# Mutating an antibody Fv against GMP synthase

The target was GMP synthase (glutamine-hydrolyzing) from Pseudomonadota, possibly a single domain: MLFKDEVRKIGKAIGLPSEIVERHPFPGPGLGIRIIGEVNKDRLDKLREADHIFLSELKKQNLYYSASQAYAFYLPVKSVGVVGDNRIYADVIGLRSVNTTDFMTAKATALPHEFVEHVSTRIVNEIDGISRVVYDITSKPPATIEWE

The starting Fv, numbered sequentially along each chain, was: VH: DVQLQESGPSLVKPSQTLSLTCSVTGDSKNNDMSSWIRKFPGNRLEYMGYVNTNGDTHYNPSLKSRISITRDTSKNQYYLDLNSVTTEDTATYYCANGGFEYWGQGTLVTVSA VL: DIVLTQSPATLSVTPGNSVSLSCRASQSIYDDLHWYQQKSHESPRLLIKFADERLSGIPSRFSGSGSGTDFTLSINSVETEDFGMYFCQQDGDPGHTFGGGTKLEIK

Backbone model:
């Protein structure tokens, strides 16, 4: 697991623009922690866009402010998709929203199915290189709220 | 309809804690981001923070060391505490709800020796 | 922090004419931009949410447009009750910030 300062140092060492490396994370886990694998500018940009789509739609449906944490995360695992008549292999965006009263236990928010479908459609259509969206329904325990 | 009303002192001395209450009446469900915003002399608005129904809080980073927002669901009230005030904290304080759709009337708080 | 820059600071207009008020964000906020009116001795009044969604009860002469970093509030055929302060506000996490405001006044 990389701390925020370590993500910034790695980004500078491999030549990522300072603007990308030093930006403040979205609410919840830091931006670099939410990429499950190698951090680079392309993935950070895609994650930022997916996170904005998710959080914006949550706000429009009055689901955001009652959640304890909500965020998108990035899974650099190639998944098959279809563009026109062709198959493509692209990465995956995960979504997480949790409710808790004490942060020792947490449950995934029971988001309406039509809402999750709408968000998924926007993410896949608007963000090149993303072919699939998943929603993390795992409670704490046994999981953690963050993925890393 | 939702109605919000601020209450508390209109005059506070420097270094003291400013404490305000927001009383909420009417149907306040489904948009209940219980917030405080203030307006300085010169018409500058500043978001201060909110508390949600789980008790989670978010604060403006400029205030994070001095601010506390809490709620009492049984009284349908929420509260602002701002510690160690200075004359620069003189402002009209608003409570707001529903993604800043519903606002109280505002209460002027003057910080003066 | 996301900075919202409103321009002009003051806009003088003769009633019946149309105006546009600008709000520019220091980075993309997609459509998470909201517009408020505040008249003297009143609380702010939400006019437009999510850049272009006019609230119920707001006159149709008010409209919002833009996305990303550049946003506009338009008032067609300004009426005398429209004079006052106008603020934009971004709904980003966690820093909800307001622009400095535009004063709309009679010419």
């Amino acid at each position: 697991m990389l701390f925020k300062d370590e993500v910034r140092k790695i980004g500078k060492a491999i030549g990522l623009p300072s603007e990308i490396v030093e930006r403040h994370p979205f609410p919840g886990p830091g931006l670099g922690i939410r990429i499950i694998g190698e951090v680079n500018k392309d993935r950070l940009d895609k994650l930022r866009e997916a996170d904005h789509i998710f959080l914006s739609e949550l706000k429009k449906q009055n689901l955001y402010y009652s959640a304890s944490q909500a965020y998108a995360f990035y899974l650099p695992v190639k998944s098959v998709g279809v563009v026109g008549d062709n198959r493509i292999y692209a990465d995956v965006i995960g979504l997480r929203s949790v409710n808790t009263t004490d942060f020792m236990t947490a449950k995934a928010t029971a988001l309406p199915h039509e809402f999750v479908e709408h968000v998924s459609t926007r993410i896949v259509n608007e963000i090149d290189g993303i072919s699939r969206v998943v929603y993390d329904i795992t409670s704490k325990p046994p999981a953690t709220i963050e993925w890393e | 309809d939702v109605q919000l009303q601020e209450s508390g002192p209109s005059l506070v001395k420097p270094s003291q804690t400013l404490s305000l209450t927001c009383s909420v009446t009417g149907d306040s469900k489904n948009n209940d981001m219980s917030s405080w915003i203030r307006k300085f002399p010169g018409n500058r608005l500043e978001y201060m923070g909110y508390v949600n129904t789980n008790g989670d809080t978010h604060y403006n980073p400029s205030l994070k060391s001095r601010i506390s927002i809490t709620r009492d669901t049984s009284k349908n009230q929420y509260y602002l505490d701002l510690n160690s005030v200075t004359t620069e904290d003189t402002a009209t304080y608003y409570c707001a709800n529903g993604g800043f759709e519903y606002w109280g009337q505002g209460t002027l708080v003057t910080v003066s020796a | 922090d996301i900075v919202l820059t409103q321009s002009p600071a003051t806009l003088s207009v003769t009633p019946g004419n149309s105006v546009s008020l600008s709000c520019r964000a220091s980075q993309s906020i997609y459509d998470d931009l909201h517009w408020y009116q505040q008249k003297s001795h009143e609380s702010p009044r939400l006019l437009i949410k999510f850049a272009d969604e006019r609230l119920s009860g707001i006159p149709s002469r008010f409209s919002g447009s833009g996305s990303g970093t550049d946003f506009t509030l338009s008032i067609n055929s300004v009426e005398t009750e429209d004079f006052g302060m106008y603020f934009c506000q971004q709904d980003g996490d966690p820093g909800h910030t307001f622009g400095g405001g535009t004063k709309l006044e009679i010419k």

All structures and binding changes here came from computational predictions of the interface, not from measurements.

## Trial 1: heavy N30S/N52Q, light Q27Y/G92Q

Heavy N30S/N52Q with light Q27Y/G92Q was predicted to be very damaging, and no reliable pose emerged. In the template, the starting Fv, heavy Asn52 in CDR-H2 hydrogen-bonded to the backbone of target Tyr65. Heavy Asn30 only grazed target Asn62, and neither light position made lasting contact. Glutamine may have placed its amide too far out, though any of the mutations could have contributed.

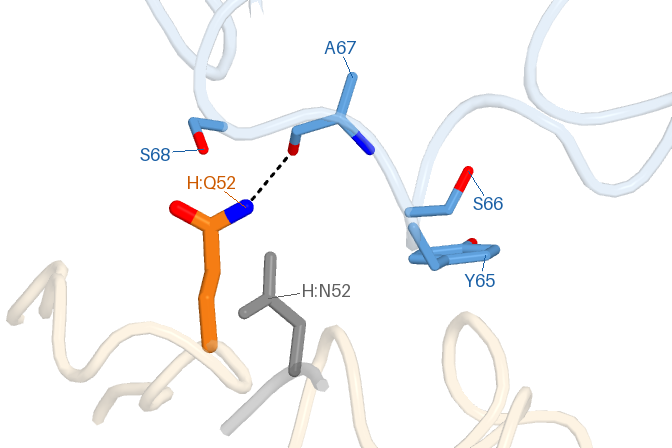
Heavy N52Q near target Tyr65 to Ser68, with the old side chain gray, the new one orange and target residues blue. Only one of the repeated predictions is pictured each time, with dashes for its possible hydrogen bonds; the text counts only contacts that most of the models share.

## Trial 2: heavy Y50D/N52S, light Y30F/F50L

With heavy Y50D/N52S and light Y30F/F50L, predicted affinity fell sharply and the binding mode became uncertain. Heavy Tyr50 and Asn52 had both engaged target Tyr65. Light Tyr30 had rested against target His52, and light Phe50 against target Lys59 and Lys60. Losing two aromatic rings plausibly removed packing from both patches at once.

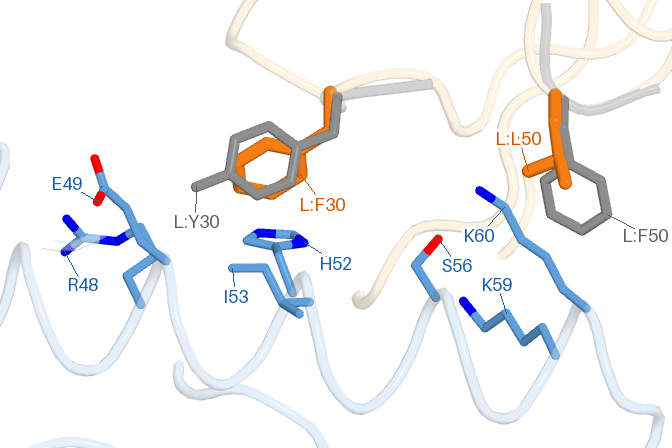
Light Y30F/F50L, overlaid on the template's pose, near target His52, Lys59 and Lys60.

## Trial 3: light D32E

Light D32E was expected to enhance affinity, and it became the template. Light Asp32 in CDR-L1 had only brushed Ser56 and Lys59 on a target helix, whereas Glu32 formed a salt bridge with Lys59. The charge was unchanged, so the extra methylene probably gave the carboxylate the reach it needed.

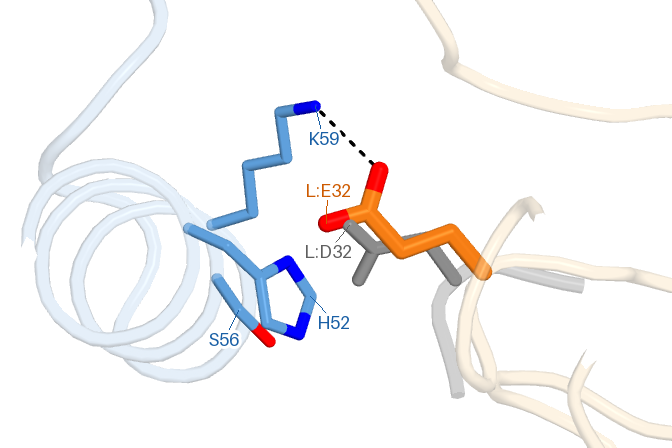
Light D32E with target His52, Ser56 and Lys59.

## Trial 4: heavy Y50V, light E32D/F50T/H96R

For heavy Y50V with light E32D/F50T/H96R, the predicted effect was strongly negative, with no trustworthy pose. The set undid the glutamate that reached target Lys59 and removed the light Phe50 ring beside it. It also replaced heavy Tyr50 and light His96, which both lay against target Tyr65. An added arginine may also have suited this lysine-bearing surface poorly.

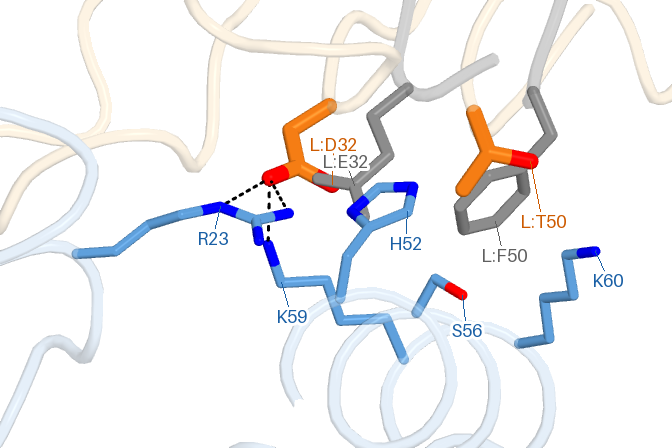
Light E32D/F50T with target His52, Ser56, Lys59 and Lys60.

## Trial 5: heavy N30R/N52D, light D93E

Heavy N30R/N52D plus light D93E was predicted to be very harmful, and the Fv could not be placed with confidence. Of the three original residues, only heavy Asn52 had a firm contact, its hydrogen bond to the target Tyr65 backbone. Aspartate keeps asparagine's shape but cannot donate a side-chain hydrogen bond, which may have mattered here.

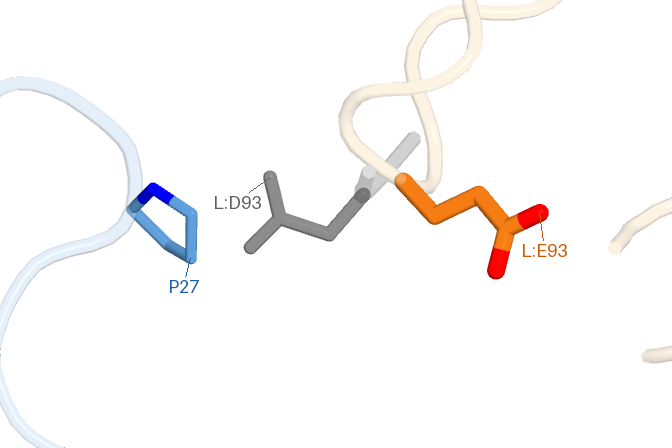
Light D93E, overlaid on the template's pose, near target Pro27.

## Trial 6: heavy Y50K/D56Y, light F50M/D93L

Heavy Y50K/D56Y with light F50M/D93L was expected to reduce affinity greatly, and its pose was unresolved. Heavy Asp56 had hydrogen-bonded to Ser68 on a target strand while nestling against target Pro25 and Phe26. Tyrosine may have crowded that spot, but the rings at heavy and light position 50 had also given way to flexible side chains.

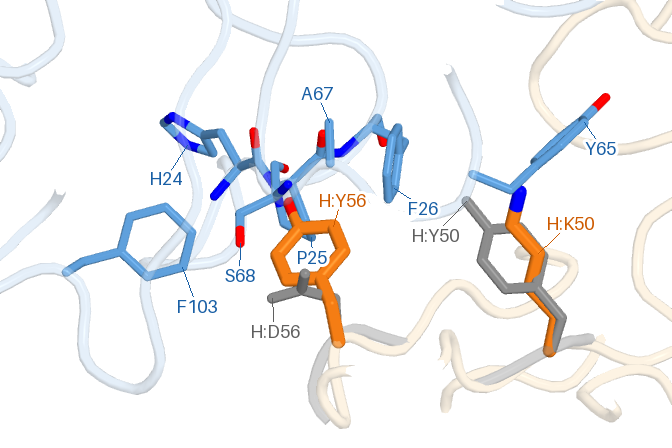
Heavy D56Y/Y50K, overlaid on the template's pose, near target Pro25, Phe26, Tyr65 and Ser68.

## Trial 7: heavy K29I/M33A, light P94K/H96P

Heavy K29I/M33A and light P94K/H96P together made predicted affinity fall steeply, leaving no dependable pose. Heavy Met33 and light His96 had both packed against target Tyr65, while the other two positions had no consistent contact. Moving a proline within CDR-L3 could have reshaped that loop, but the cause was not isolated.

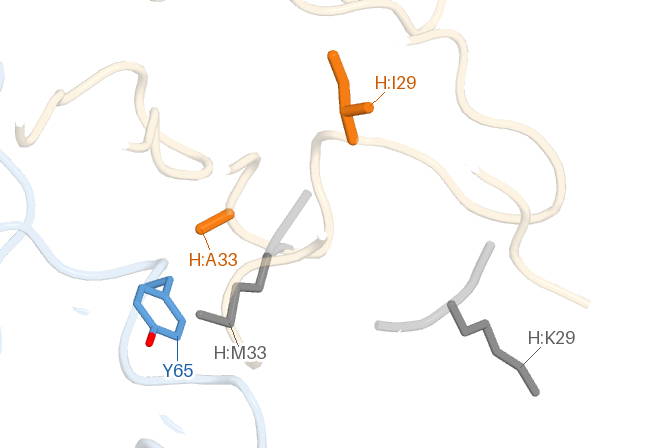
Heavy M33A/K29I with target Tyr65.

## Trial 8: heavy G99Y, light G92E/G95P

Heavy G99Y with light G92E/G95P was predicted to be advantageous and was carried forward as the template. None of the three glycines had held a target contact. Heavy Tyr99 in CDR-H3 now packed against target Asn62 and Tyr65, light Glu92 skimmed target His52 and Lys59, and light Pro95 stayed clear. The pose shifted, and light Asp91 gained a hydrogen bond to target Tyr65.

The new ring probably filled unused space, and proline may have stiffened CDR-L3. Since the mutations arrived together, none could take sole credit.

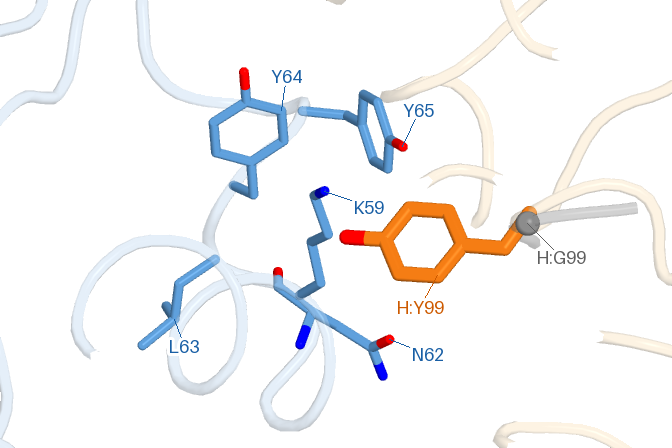
Heavy G99Y with target Lys59, Asn62, Tyr64 and Tyr65.

## Trial 9: heavy N52M/D56H/T57V/H58M

The predicted effect of heavy N52M/D56H/T57V/H58M was severely negative, and no convincing pose was found. This rewrite of CDR-H2 replaced Asn52 and Asp56, which had hydrogen-bonded to the target Tyr65 backbone and to target Ser68, respectively. Heavy Thr57 and His58 had made little or no contact. A greasier loop was likely a poor match for those polar groups.

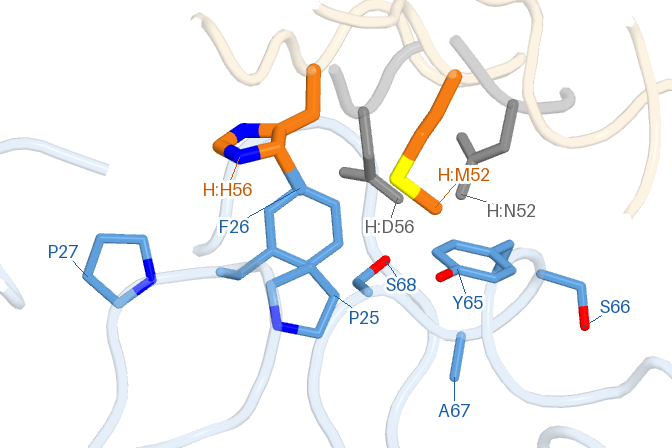
Heavy D56H/N52M with target Pro25, Phe26, Tyr65 and Ser68.

## Trial 10: heavy S34W/D56E/F100L

Heavy S34W/D56E/F100L was expected to reduce affinity, so the template stayed. Heavy Glu56 kept the hydrogen bond to target Ser68 but lost the packing there. Heavy positions 34 and 100 made no stable target contact before or after.

Elsewhere, heavy Asn54 lost its hydrogen bonds to target Ser68 and Asn99, and light Asp31 lost its salt bridge to target Lys60. New contacts from heavy Asn30 and Asp32 around target Asn62 and Tyr65 apparently did not compensate.

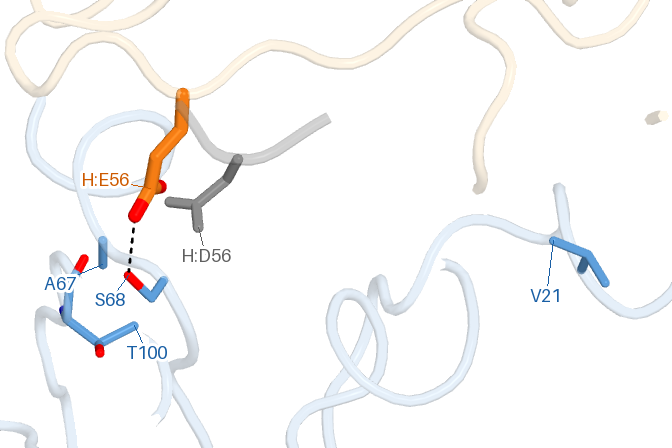
Heavy D56E with target Ala67, Ser68 and Thr100.

## Trial 11: heavy M33G/S34W/F100L, light D93E

With heavy M33G/S34W/F100L and light D93E, predicted affinity rose, giving a new template. Heavy Gly33 gave up most of methionine's contact with target Tyr65, light Glu93 just reached target Gly28, and heavy Trp34 and Leu100 remained off the interface.

The gains appeared in neighboring residues. Heavy Asn31 hydrogen-bonded to the target Asn62 backbone, and heavy Thr53 paired backbone to backbone with target Tyr65. Heavy Asn52 traded its hydrogen bond to Tyr65 for packing against it, while heavy Asp32 lost contact with target Ser66 and heavy Asn54 with target Asn99.

Removing the methionine may have let the loops settle closer, though this was not tested alone. S34W/F100L and D93E had both appeared in rejected sets, so sharing in a loss had not ruled them out.

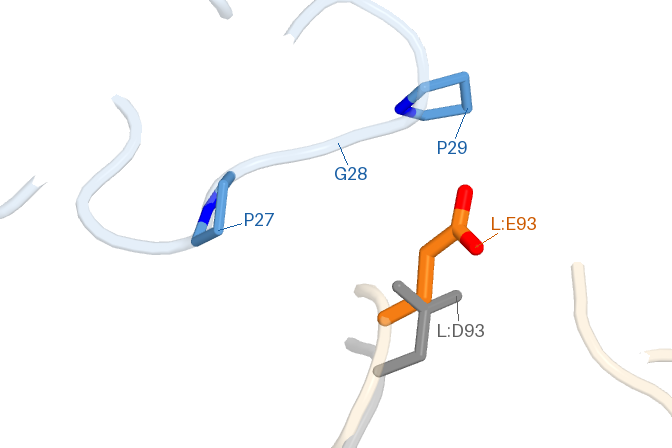
Light D93E with target Pro27, Gly28 and Pro29.

## Trial 12: heavy D56E

Heavy D56E alone was predicted to be tolerated, with essentially no change, and the template kept aspartate. Glutamate preserved both the hydrogen bond and the packing at target Ser68. Heavy Thr53 gained contact with target Ser66, while heavy Asn52 lost a hydrogen bond to the target Ala67 backbone. Unlike at light position 32, extra reach seemed to add nothing, perhaps because aspartate already met its partner.

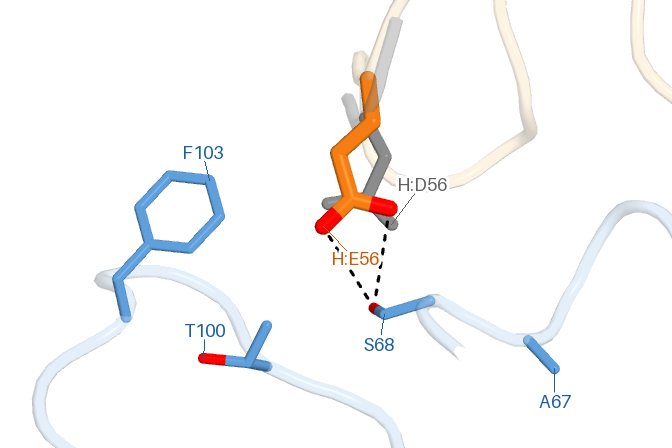
Heavy D56E with target Ala67, Ser68, Thr100 and Phe103.

## Trial 13: heavy Y50S/Y99R, light D31A/D91I

Heavy Y50S/Y99R with light D31A/D91I was predicted to be highly damaging and yielded no credible pose. Both tyrosines had packed against target Tyr65, and heavy Tyr99 had also hydrogen-bonded to the backbone of target Leu63 and Tyr64. Light Asp31 and Asp91 had formed salt bridges with target Lys60 and Lys59, respectively. Removing those acids while adding arginine near Lys59 probably spoiled the charge match as well as the packing.

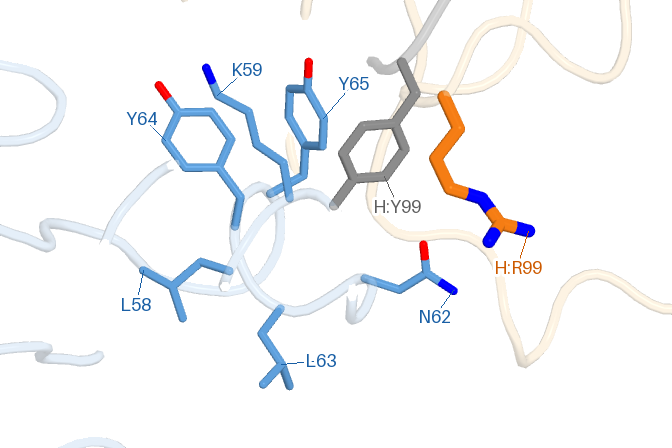
Heavy Y99R with target Lys59, Asn62, Leu63, Tyr64 and Tyr65.

## Trial 14: heavy N52E

Heavy N52E was expected to reduce affinity drastically and was not kept. Glutamate still lay against target Tyr65 but lacked asparagine's hydrogen bond to the target Ala67 backbone. The pose shifted, and heavy Asn31 and Thr53 lost their bonds to the backbone of target Asn62 and Tyr65.

This single mutation showed how sensitive the position was. A short, neutral amide seemed to fit best, consistent with the losses in the sets containing glutamine, serine, aspartate or methionine there.

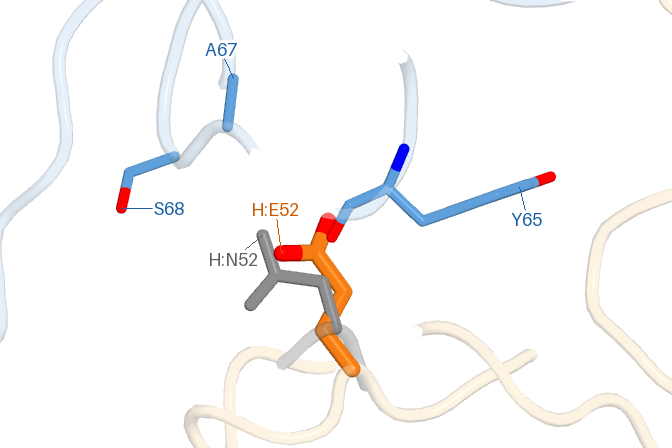
Heavy N52E with target Tyr65, Ala67 and Ser68.

## The final design and what the target wants

The best design was the trial 11 template, carrying heavy M33G/S34W/G99Y/F100L and light D32E/G92E/D93E/G95P. Its predicted affinity was far above the starting Fv's, with moderate confidence in the modelled interface.

Its sequence was: VH: DVQLQESGPSLVKPSQTLSLTCSVTGDSKNNDGWSWIRKFPGNRLEYMGYVNTNGDTHYNPSLKSRISITRDTSKNQYYLDLNSVTTEDTATYYCANGYLEYWGQGTLVTVSA VL: DIVLTQSPATLSVTPGNSVSLSCRASQSIYDELHWYQQKSHESPRLLIKFADERLSGIPSRFSGSGSGTDFTLSINSVETEDFGMYFCQQDEEPPHTFGGGTKLEIK

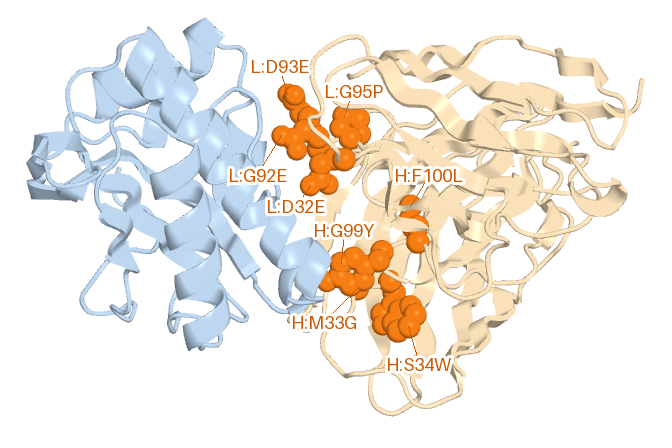
The final complex, with the target pale blue, the Fv pale orange and side chains that differ from the start as orange spheres.

Around target Tyr65, the predictions favored aromatic packing from heavy Tyr50 and Tyr99. The target stretch from Asn62 to Ser68 suited compact hydrogen-bonding residues at heavy Asn31, Asn52, Thr53 and Asn54, with either aspartate or glutamate at heavy 56.

On the target helix bearing Lys59 and Lys60, the predictions favored acids at light 31, 32 and 91, with glutamate's extra length at 32. Light Tyr30 and Glu92 met target His52, and light Phe50 lay against target Lys60. Light Pro94 and His96 covered target Phe26, with heavy His58 against target His24 and Pro25.

The clearest thing to avoid was replacing heavy Asn52, particularly with glutamate. The predictions also disfavored removing the ring at heavy or light position 50, or stripping acids from beside the target lysines, although that evidence came only from combined mutations.